Q: A methionine on one of the target's strands lies in the middle of this site, with a phenylalanine nearby and charged residues around them. The target is ribonuclease P protein component 1 from Methanomicrobiales, and the design is a helical minibinder of 86 residues.

Target sequence: MITPQNILRHEFTGLDVRVEQAQNQYLNGISGLVAMETRNMIFIKTETEVKKVAKKGVIFRFTLPSGKRVDVTGTVLIMAPEKRISMRIKR

Starting binder: GRERAERLLREYMKYVKEGKRTGELEPFKRAARLKRELVREFGDEAADVLDDAFEAVMGLKGNDEAAIEAIKQKALRSLRRVLRAQ

Predicted starting complex, target first:
């Protein structure tokens, strides 16, 4: 179950996301579903297109299946998603 | 081995192209699953190869088949180098 406490260890594809804060103000408010994630980028499917958003310098708000909202600073996500997901597998 | 890794990359690129063309999530989800499989079997450096290819395809202004094919061939060459170094 994805929670605010374990979100960094989950893949984001299909999650609801919104750009809450970006230095490039034209990115603020971009929202939709995560289409794909690479080391440096999150690709967001909006109603009209797939937008490429750099992780660096951006705060993303994810809405979890529970309805809880989690703000994640994109800089902490700059790594291969597969590596991030596997780093800390608890017994 | 190497033949399986290249088969996975070719299938990955197929779904990336489909996702770019259609804008639908399902092809991208399939591509993500193939990437996880390739990384699990062949290591983290393979992820960088696939990420570079994905970003290059998505950066194209349209769906130019020749440009996508060139990106795929470059990715295959990069994958071979990564696997050879292991």
């Amino acid at each position: 179950m994805i929670t605010p406490q374990n979100i960094l260890r989950h893949e984001f594809t299909g999650l609801d996301v919104r750009v809450e804060q970006a230095q490039n103000q034209y990115l603020n408010g971009i929202s939709g579903l995560v289409a794909m994630e690479t080391r440096n980028m999150i690709f967001i499917k909006t109603e009209t297109e797939v937008k490429k958003v750099a992780k660096k310098g951006v705060i993303f708000r994810f809405t979890l299946p529970s309805g809880k909202r989690v703000d994640v600073t994109g800089t902490v996500l700059i790594m291969a998603p597969e590596k991030r997901i596997s780093m800390r597998i608890k017994r | 081995g190497r033949e399986r890794a290249e088969r996975l990359l070719r299938e990955y690129m197929k779904y990336v192209k489909e996702g770019k063309r259609t804008g639908e999530l399902e092809p991208f989800k399939r591509a993500a699953r193939l990437k996880r499989e390739l990384v699990r079997e062949f290591g983290d450096e393979a992820a960088d190869v696939l990420d570079d290819a994905f970003e290059a395809v998505m950066g194209l202004k349209g769906n130019d088949e020749a440009a996508i094919e060139a990106i795929k061939q470059k990715a295959l060459r990069s994958l071979r180098r990564v696997l050879r170094a292991q």

What kind of evidence is there for comparing candidates?

A: Every structure and outcome here is a computed prediction, and none comes from an experiment. Each candidate is built from, and compared with, the working design, meaning the best one so far.

Q: In the binder's second helix, K29 rests against target T13, while R36 forms a salt bridge with target E11 and touches E82. What do K29N and R36D do together?

A: Predicted binding is weaker. N29 only grazes T13, and D36 puts a negative charge near both glutamates. Repulsion is a likely cause, though the two changes cannot be separated.

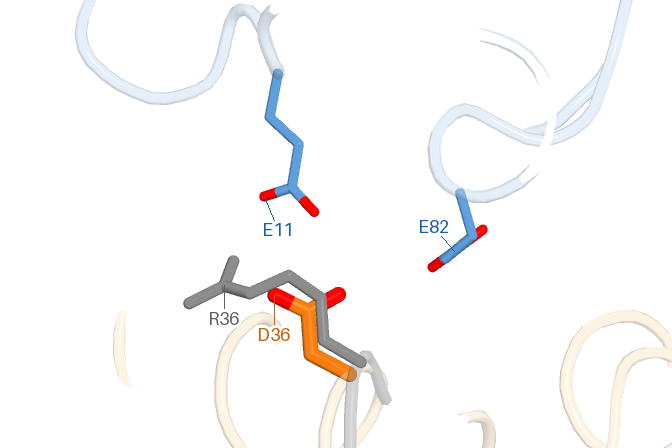
R36D beside target E11 and E82, with the old side chain gray, the new one orange and target residues blue. Only one of the repeated predictions is pictured each time, with dashes for its possible hydrogen bonds; only those that persist from model to model count as bonds in the text.

Q: Binder F28 contacts target A35 and M36, and binder D48 pairs with target R39. How about F28L with D48L?

A: Computed binding goes down. L28 reaches only A35, and L48 finds no lasting partner. The lost ring, the lost salt bridge or both could be responsible.

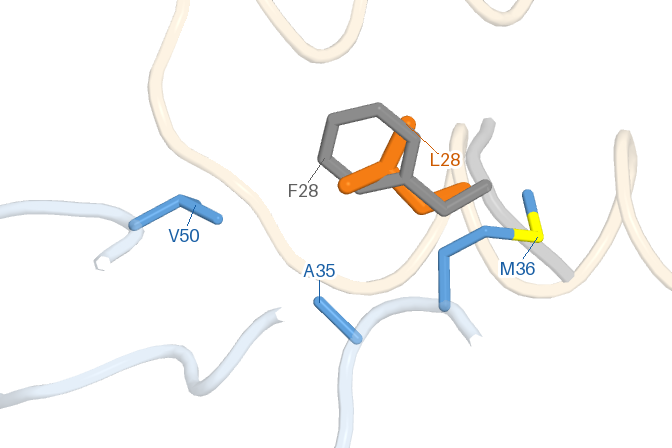
F28L with target A35, M36 and V50.

Q: G23, in a binder loop, makes a backbone hydrogen bond to target K45. What happens with G23L?

A: Predicted binding is stronger, and G23L enters the working design. Leucine keeps the bond and adds contact with T48 and E49 in a target loop, which plausibly explains the gain. Other binder residues shift too: F28 trades target M36 for K45, and Y12 meets M36.

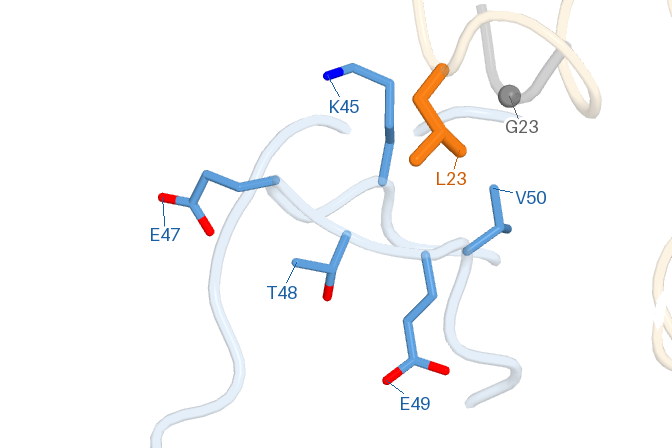
G23L with target K45 and E47 through V50.

Q: D51, in the binder's third helix, lies against target T38. How does D51T fare?

A: It reduces predicted binding. Threonine still touches T38, but binder M58 loses target F43. Removing a negative charge near target R39 may also matter.

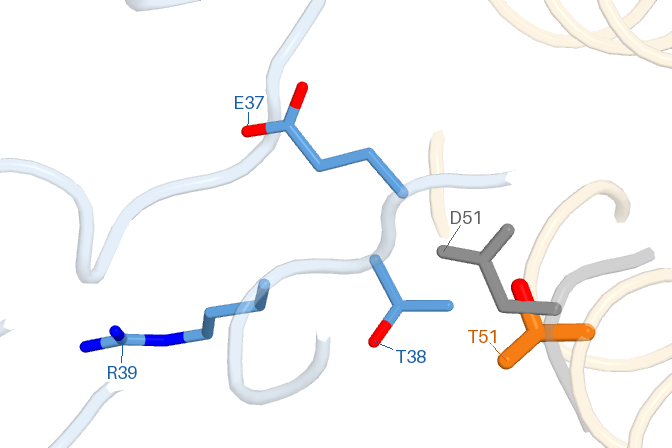
D51T with target E37, T38 and R39.

Q: Binder A32 sits against target T13 and the central methionine, M36, while binder F54 covers M36 and F43. What about A32L plus F54R?

A: Predicted binding is far weaker, and the binder cannot be placed reliably, so there are no new contacts to read. Leucine may crowd a tight space, or arginine may bring charge onto a nonpolar patch.

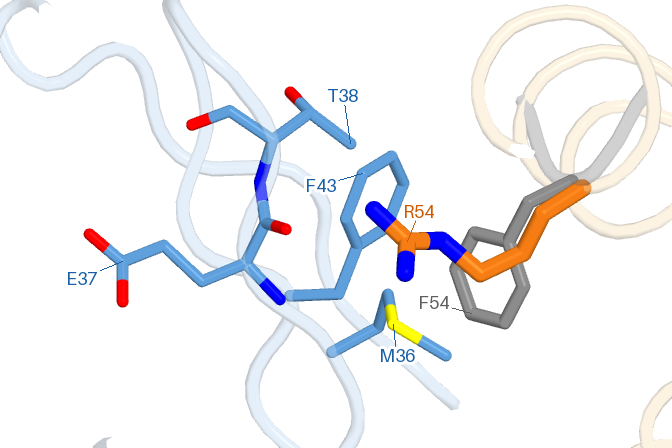
F54R, laid onto the working design's pose, with target M36, E37, T38 and F43.

Q: Binder L23 has its backbone bond to target K45 and touches T48 and E49. What does L23P do?

A: Computed binding drops sharply. Proline merely brushes K45, without the bond or the loop contacts, and binder F28 comes away from target K45 and V50. Proline lacks an amide hydrogen and restricts the backbone, either of which could disrupt this loop's fit.

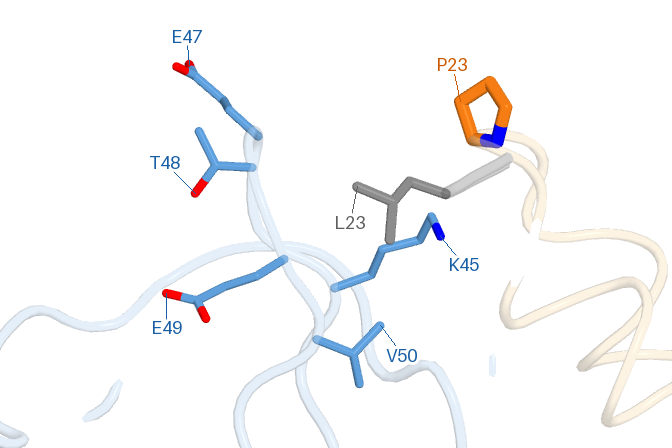
L23P with target K45 and E47 through V50.

Q: V39, in the binder's second helix, touches target E82. And if the change is V39K?

A: Predicted binding is essentially unchanged, so valine stays. The lysine settles on no target residue, despite the nearby glutamate. Binder K35 loses its salt bridge to target E82 while binder D48 gains one to target R39, perhaps balancing out.

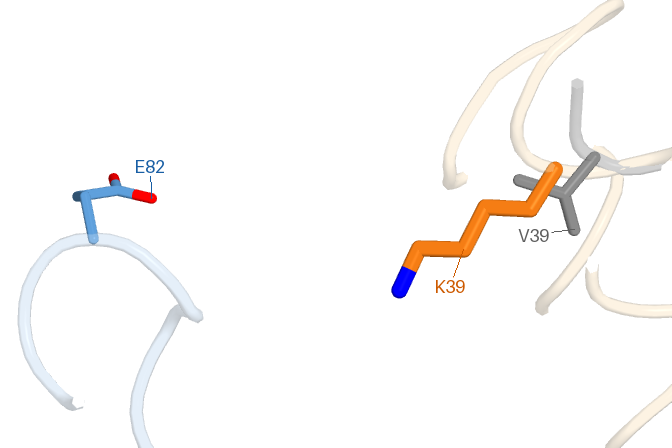
V39K with target E82.

Q: Binder F28 now lies among target A35, K45 and V50. What comes of F28W?

A: A large fall in computed binding. Tryptophan contacts target A35, M36 and V50, but binder L23 loses its bond to K45 and its hold on T48 and E49. The bigger ring seems to dislodge the neighboring binder loop.

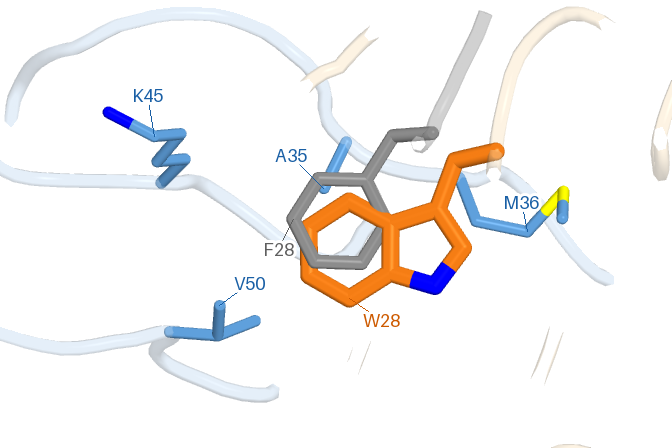
F28W with target A35, M36, K45 and V50.

Q: A47, in the binder's third helix, hardly reaches target E82. How does A47Y compare?

A: Predicted binding is reduced. Tyrosine adds contact with target R39 and A80, while binder Y12 loses target M36. With gains elsewhere as well, the contacts do not clearly explain the decline.

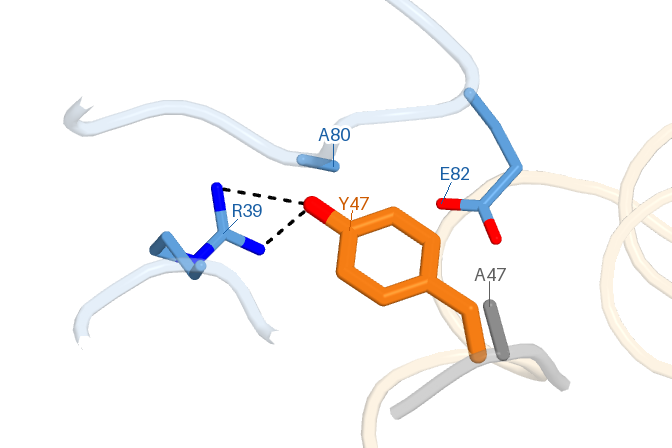
A47Y with target R39, A80 and E82.

Q: On the same helix, D44 lies against target K83 and forms a salt bridge with it. What is the effect of D44L?

A: Computed binding goes up, and D44L joins G23L in the working design. Leucine still touches K83, probably suiting the hydrocarbon part of the lysine. Binder K35 also gains contact with target E82, and binder E55 a salt bridge to target K52, so the benefit may be partly indirect.

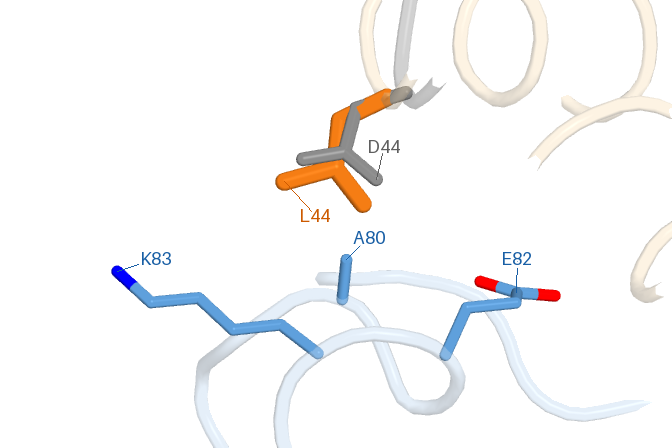
D44L with target A80, E82 and K83.

Q: In the binder's second helix, L25 touches target G14 and L33, and V39 still meets target E82. What about L25M with V39A?

A: Predicted binding improves, and both are carried forward. M25 keeps L33 and exchanges G14 for target K45, while A39 still reaches E82. The flexible methionine may fit this surface better, but neither change can be credited alone.

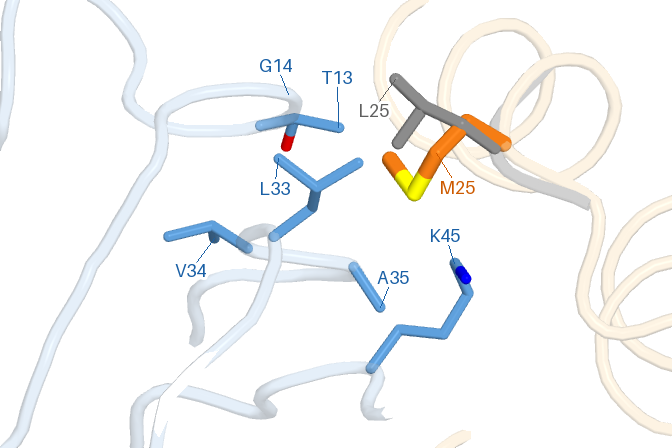
L25M with target T13, G14, L33, V34, A35 and K45.

Q: Binder D51 still rests on target T38. What does D51L give?

A: Weaker predicted binding. Leucine touches both T38 and target P81, but binder K35 rearranges and loses its hydrogen bond to the backbone of target E37. Since threonine also falls short, aspartate's charge may be what suits this spot near target R39.

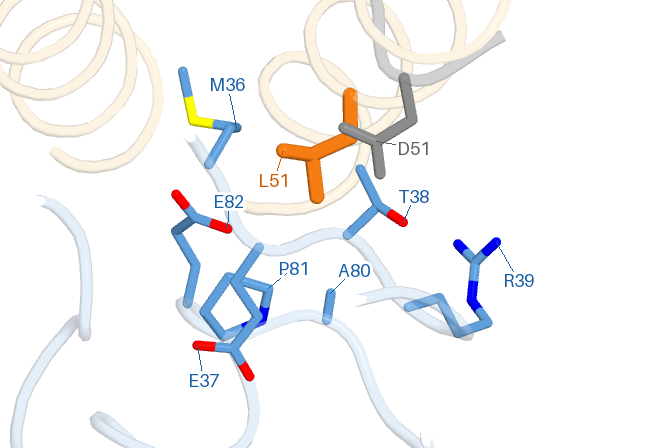
D51L with target M36 through R39 and A80 through E82.

Q: Binder R36 pairs with target E11 and leans on E82. How does R36Y turn out?

A: Computed binding holds about level, and arginine stays. Tyrosine gives up the salt bridge but lies against target E82 and I85, which may compensate. A positive charge is apparently not essential here.

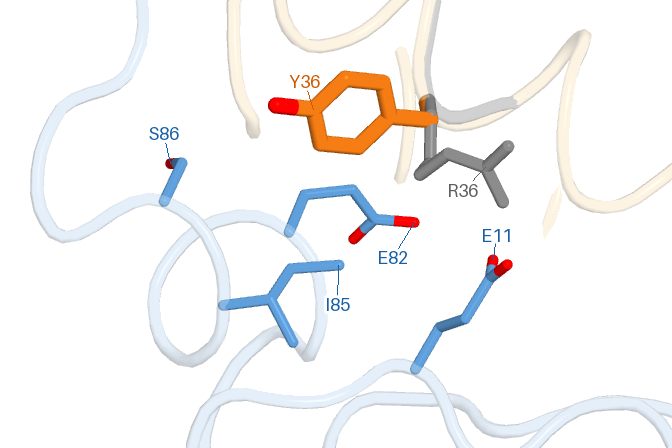
R36Y with target E11, E82, I85 and S86.

Q: With binder F28 contacting target A35, K45 and V50, what does F28I do?

A: Predicted binding goes down. Isoleucine retains only A35, and binder M58 slips off target F43. A shorter, branched side chain probably cannot span the surface that the ring covers.

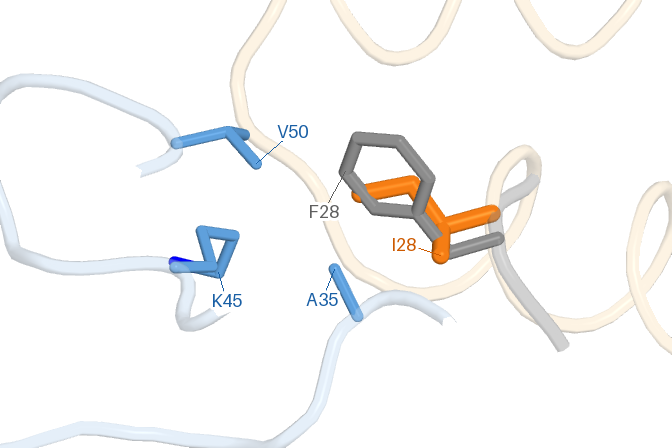
F28I with target A35, K45 and V50.

Q: Binder L23 now touches target K45, T48 and E49, besides making its backbone bond. What about L23Y?

A: There is little difference in predicted binding, so leucine remains. Tyrosine keeps those contacts and adds hydrogen bonds to the backbone of target T46 and E49. However, binder F28 loses target K45 and V50, and binder M58 loses target F43, possibly cancelling the gain.

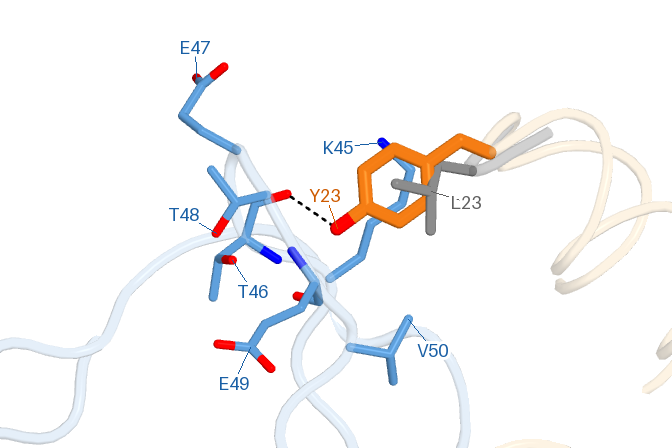
L23Y with target K45 through V50.

Q: Target K45 is one of binder F28's partners, along with A35 and V50. How does F28E fare?

A: Computed binding is weaker. Glutamate touches A35 and forms a salt bridge with K45, but that lysine now bonds to the backbone of binder G19 and T22 instead of L23. The new charge pair apparently does not repay the lost ring and the disturbed loop.

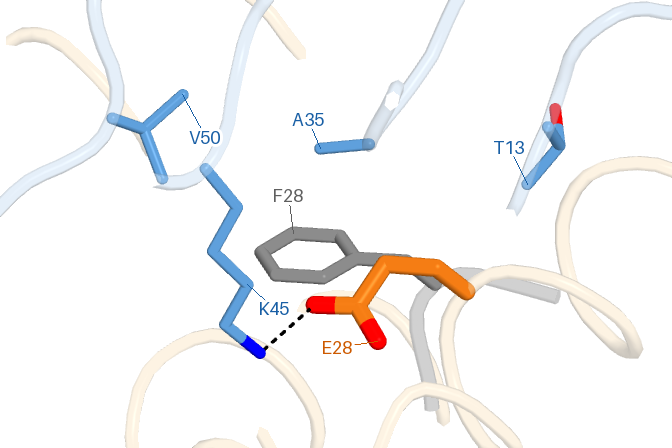
F28E with target T13, A35, K45 and V50.

Q: And L23N, replacing the binder leucine that meets target K45, T48 and E49?

A: Predicted binding stays about the same, and the change is not kept. Asparagine preserves the K45 bond, touches K45 and E49, and hydrogen-bonds to the backbone of target T46 and E47. Polar contacts seem able to stand in for nonpolar ones here.

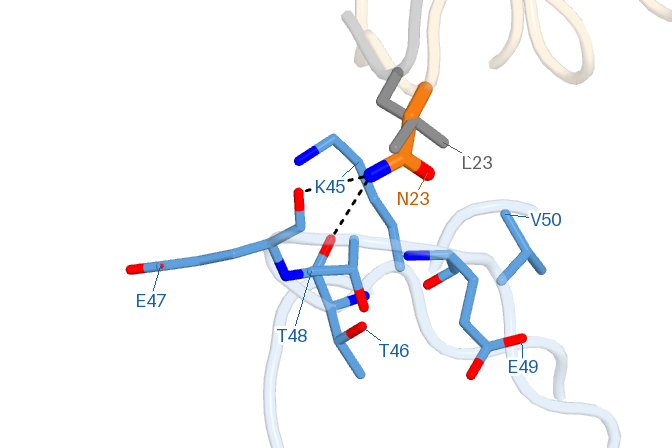
L23N with target K45 through V50.

Q: Binder L23 has those same partners, while binder K29 only skims target T13 and G14. What do L23M and K29I do together?

A: They leave computed binding roughly where it is, and neither is adopted. M23 keeps leucine's contacts and extends to target V50, while I29 scarcely meets T13. The interface is largely preserved, which probably accounts for the tie.

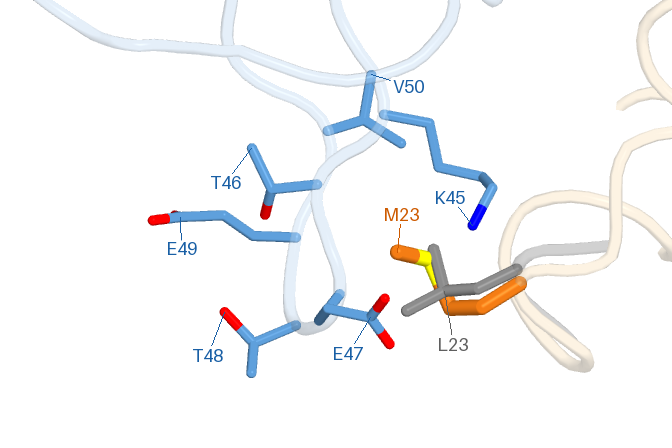
L23M with target K45 through V50.

Q: F54, in the binder's third helix, covers target M36 and F43. What happens with F54W?

A: Predicted binding is effectively unchanged, so phenylalanine stays. Tryptophan keeps both partners and adds target A35, while binder M58 loses F43. There seems to be room for a larger ring, but no net benefit.

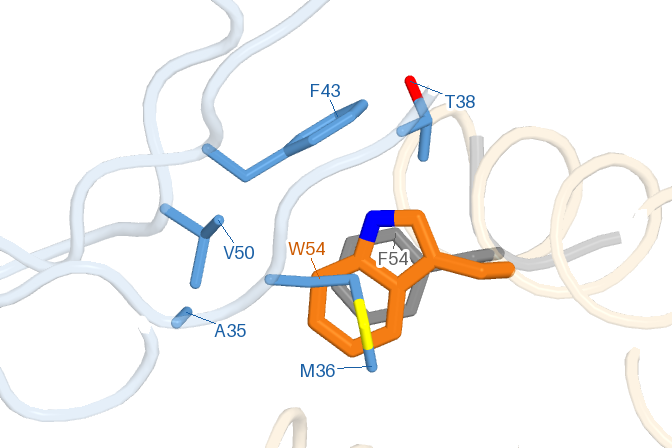
F54W with target A35, M36, T38, F43 and V50.

Q: Which candidate ranks highest overall?

A: The one carrying G23L, L25M, V39A and D44L. Its predicted binding is far stronger than the starting binder's, and its interface is modelled with confidence.

Its sequence: GRERAERLLREYMKYVKEGKRTLEMEPFKRAARLKRELAREFGLEAADVLDDAFEAVMGLKGNDEAAIEAIKQKALRSLRRVLRAQ

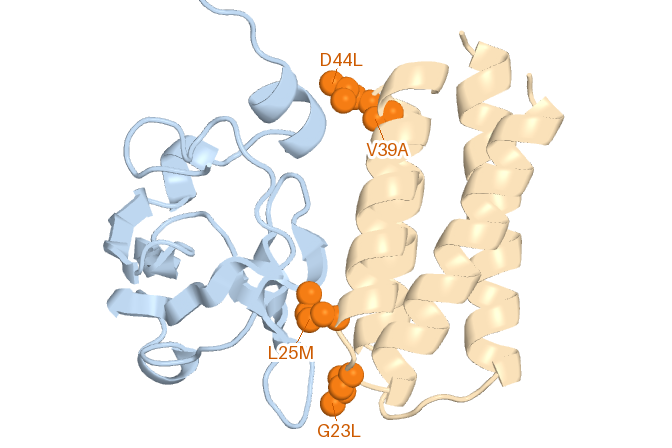
The whole final complex, with the target pale blue, the binder pale orange and the side chains that differ from the start as orange spheres.

Q: What does this target want from a binder?

A: The predictions favor a nonpolar center over the target's strands. Binder Y12, A32 and F54 surround target M36, and binder F54 and M58 cover target F43. Binder position 54 accepts phenylalanine or tryptophan, whereas position 28 prefers phenylalanine, spanning target A35, K45 and V50, to every replacement tried.

On one flank, they favor a residue at binder position 23 that keeps the backbone bond to target K45 and reaches the adjoining target loop. Leucine, tyrosine, asparagine and methionine all serve. Nearby, binder M25 lies against target L33 and K45, though its benefit is seen only together with A39.

Around the charged rim, binder K35, R36, D48 and E55 pair with target E82, E11, R39 and K52, respectively. Not every rim position needs a charge: tyrosine matches arginine at binder position 36, and leucine outranks aspartate at 44, against target K83. Aspartate remains the preference at binder position 51.

The predictions argue against proline at binder position 23, tyrosine at 47 and the pairing of A32L with F54R, and probably against an acid at 36. Above all, they favor preserving the central and loop contacts together, since a contact added in one place often comes with a loss in another.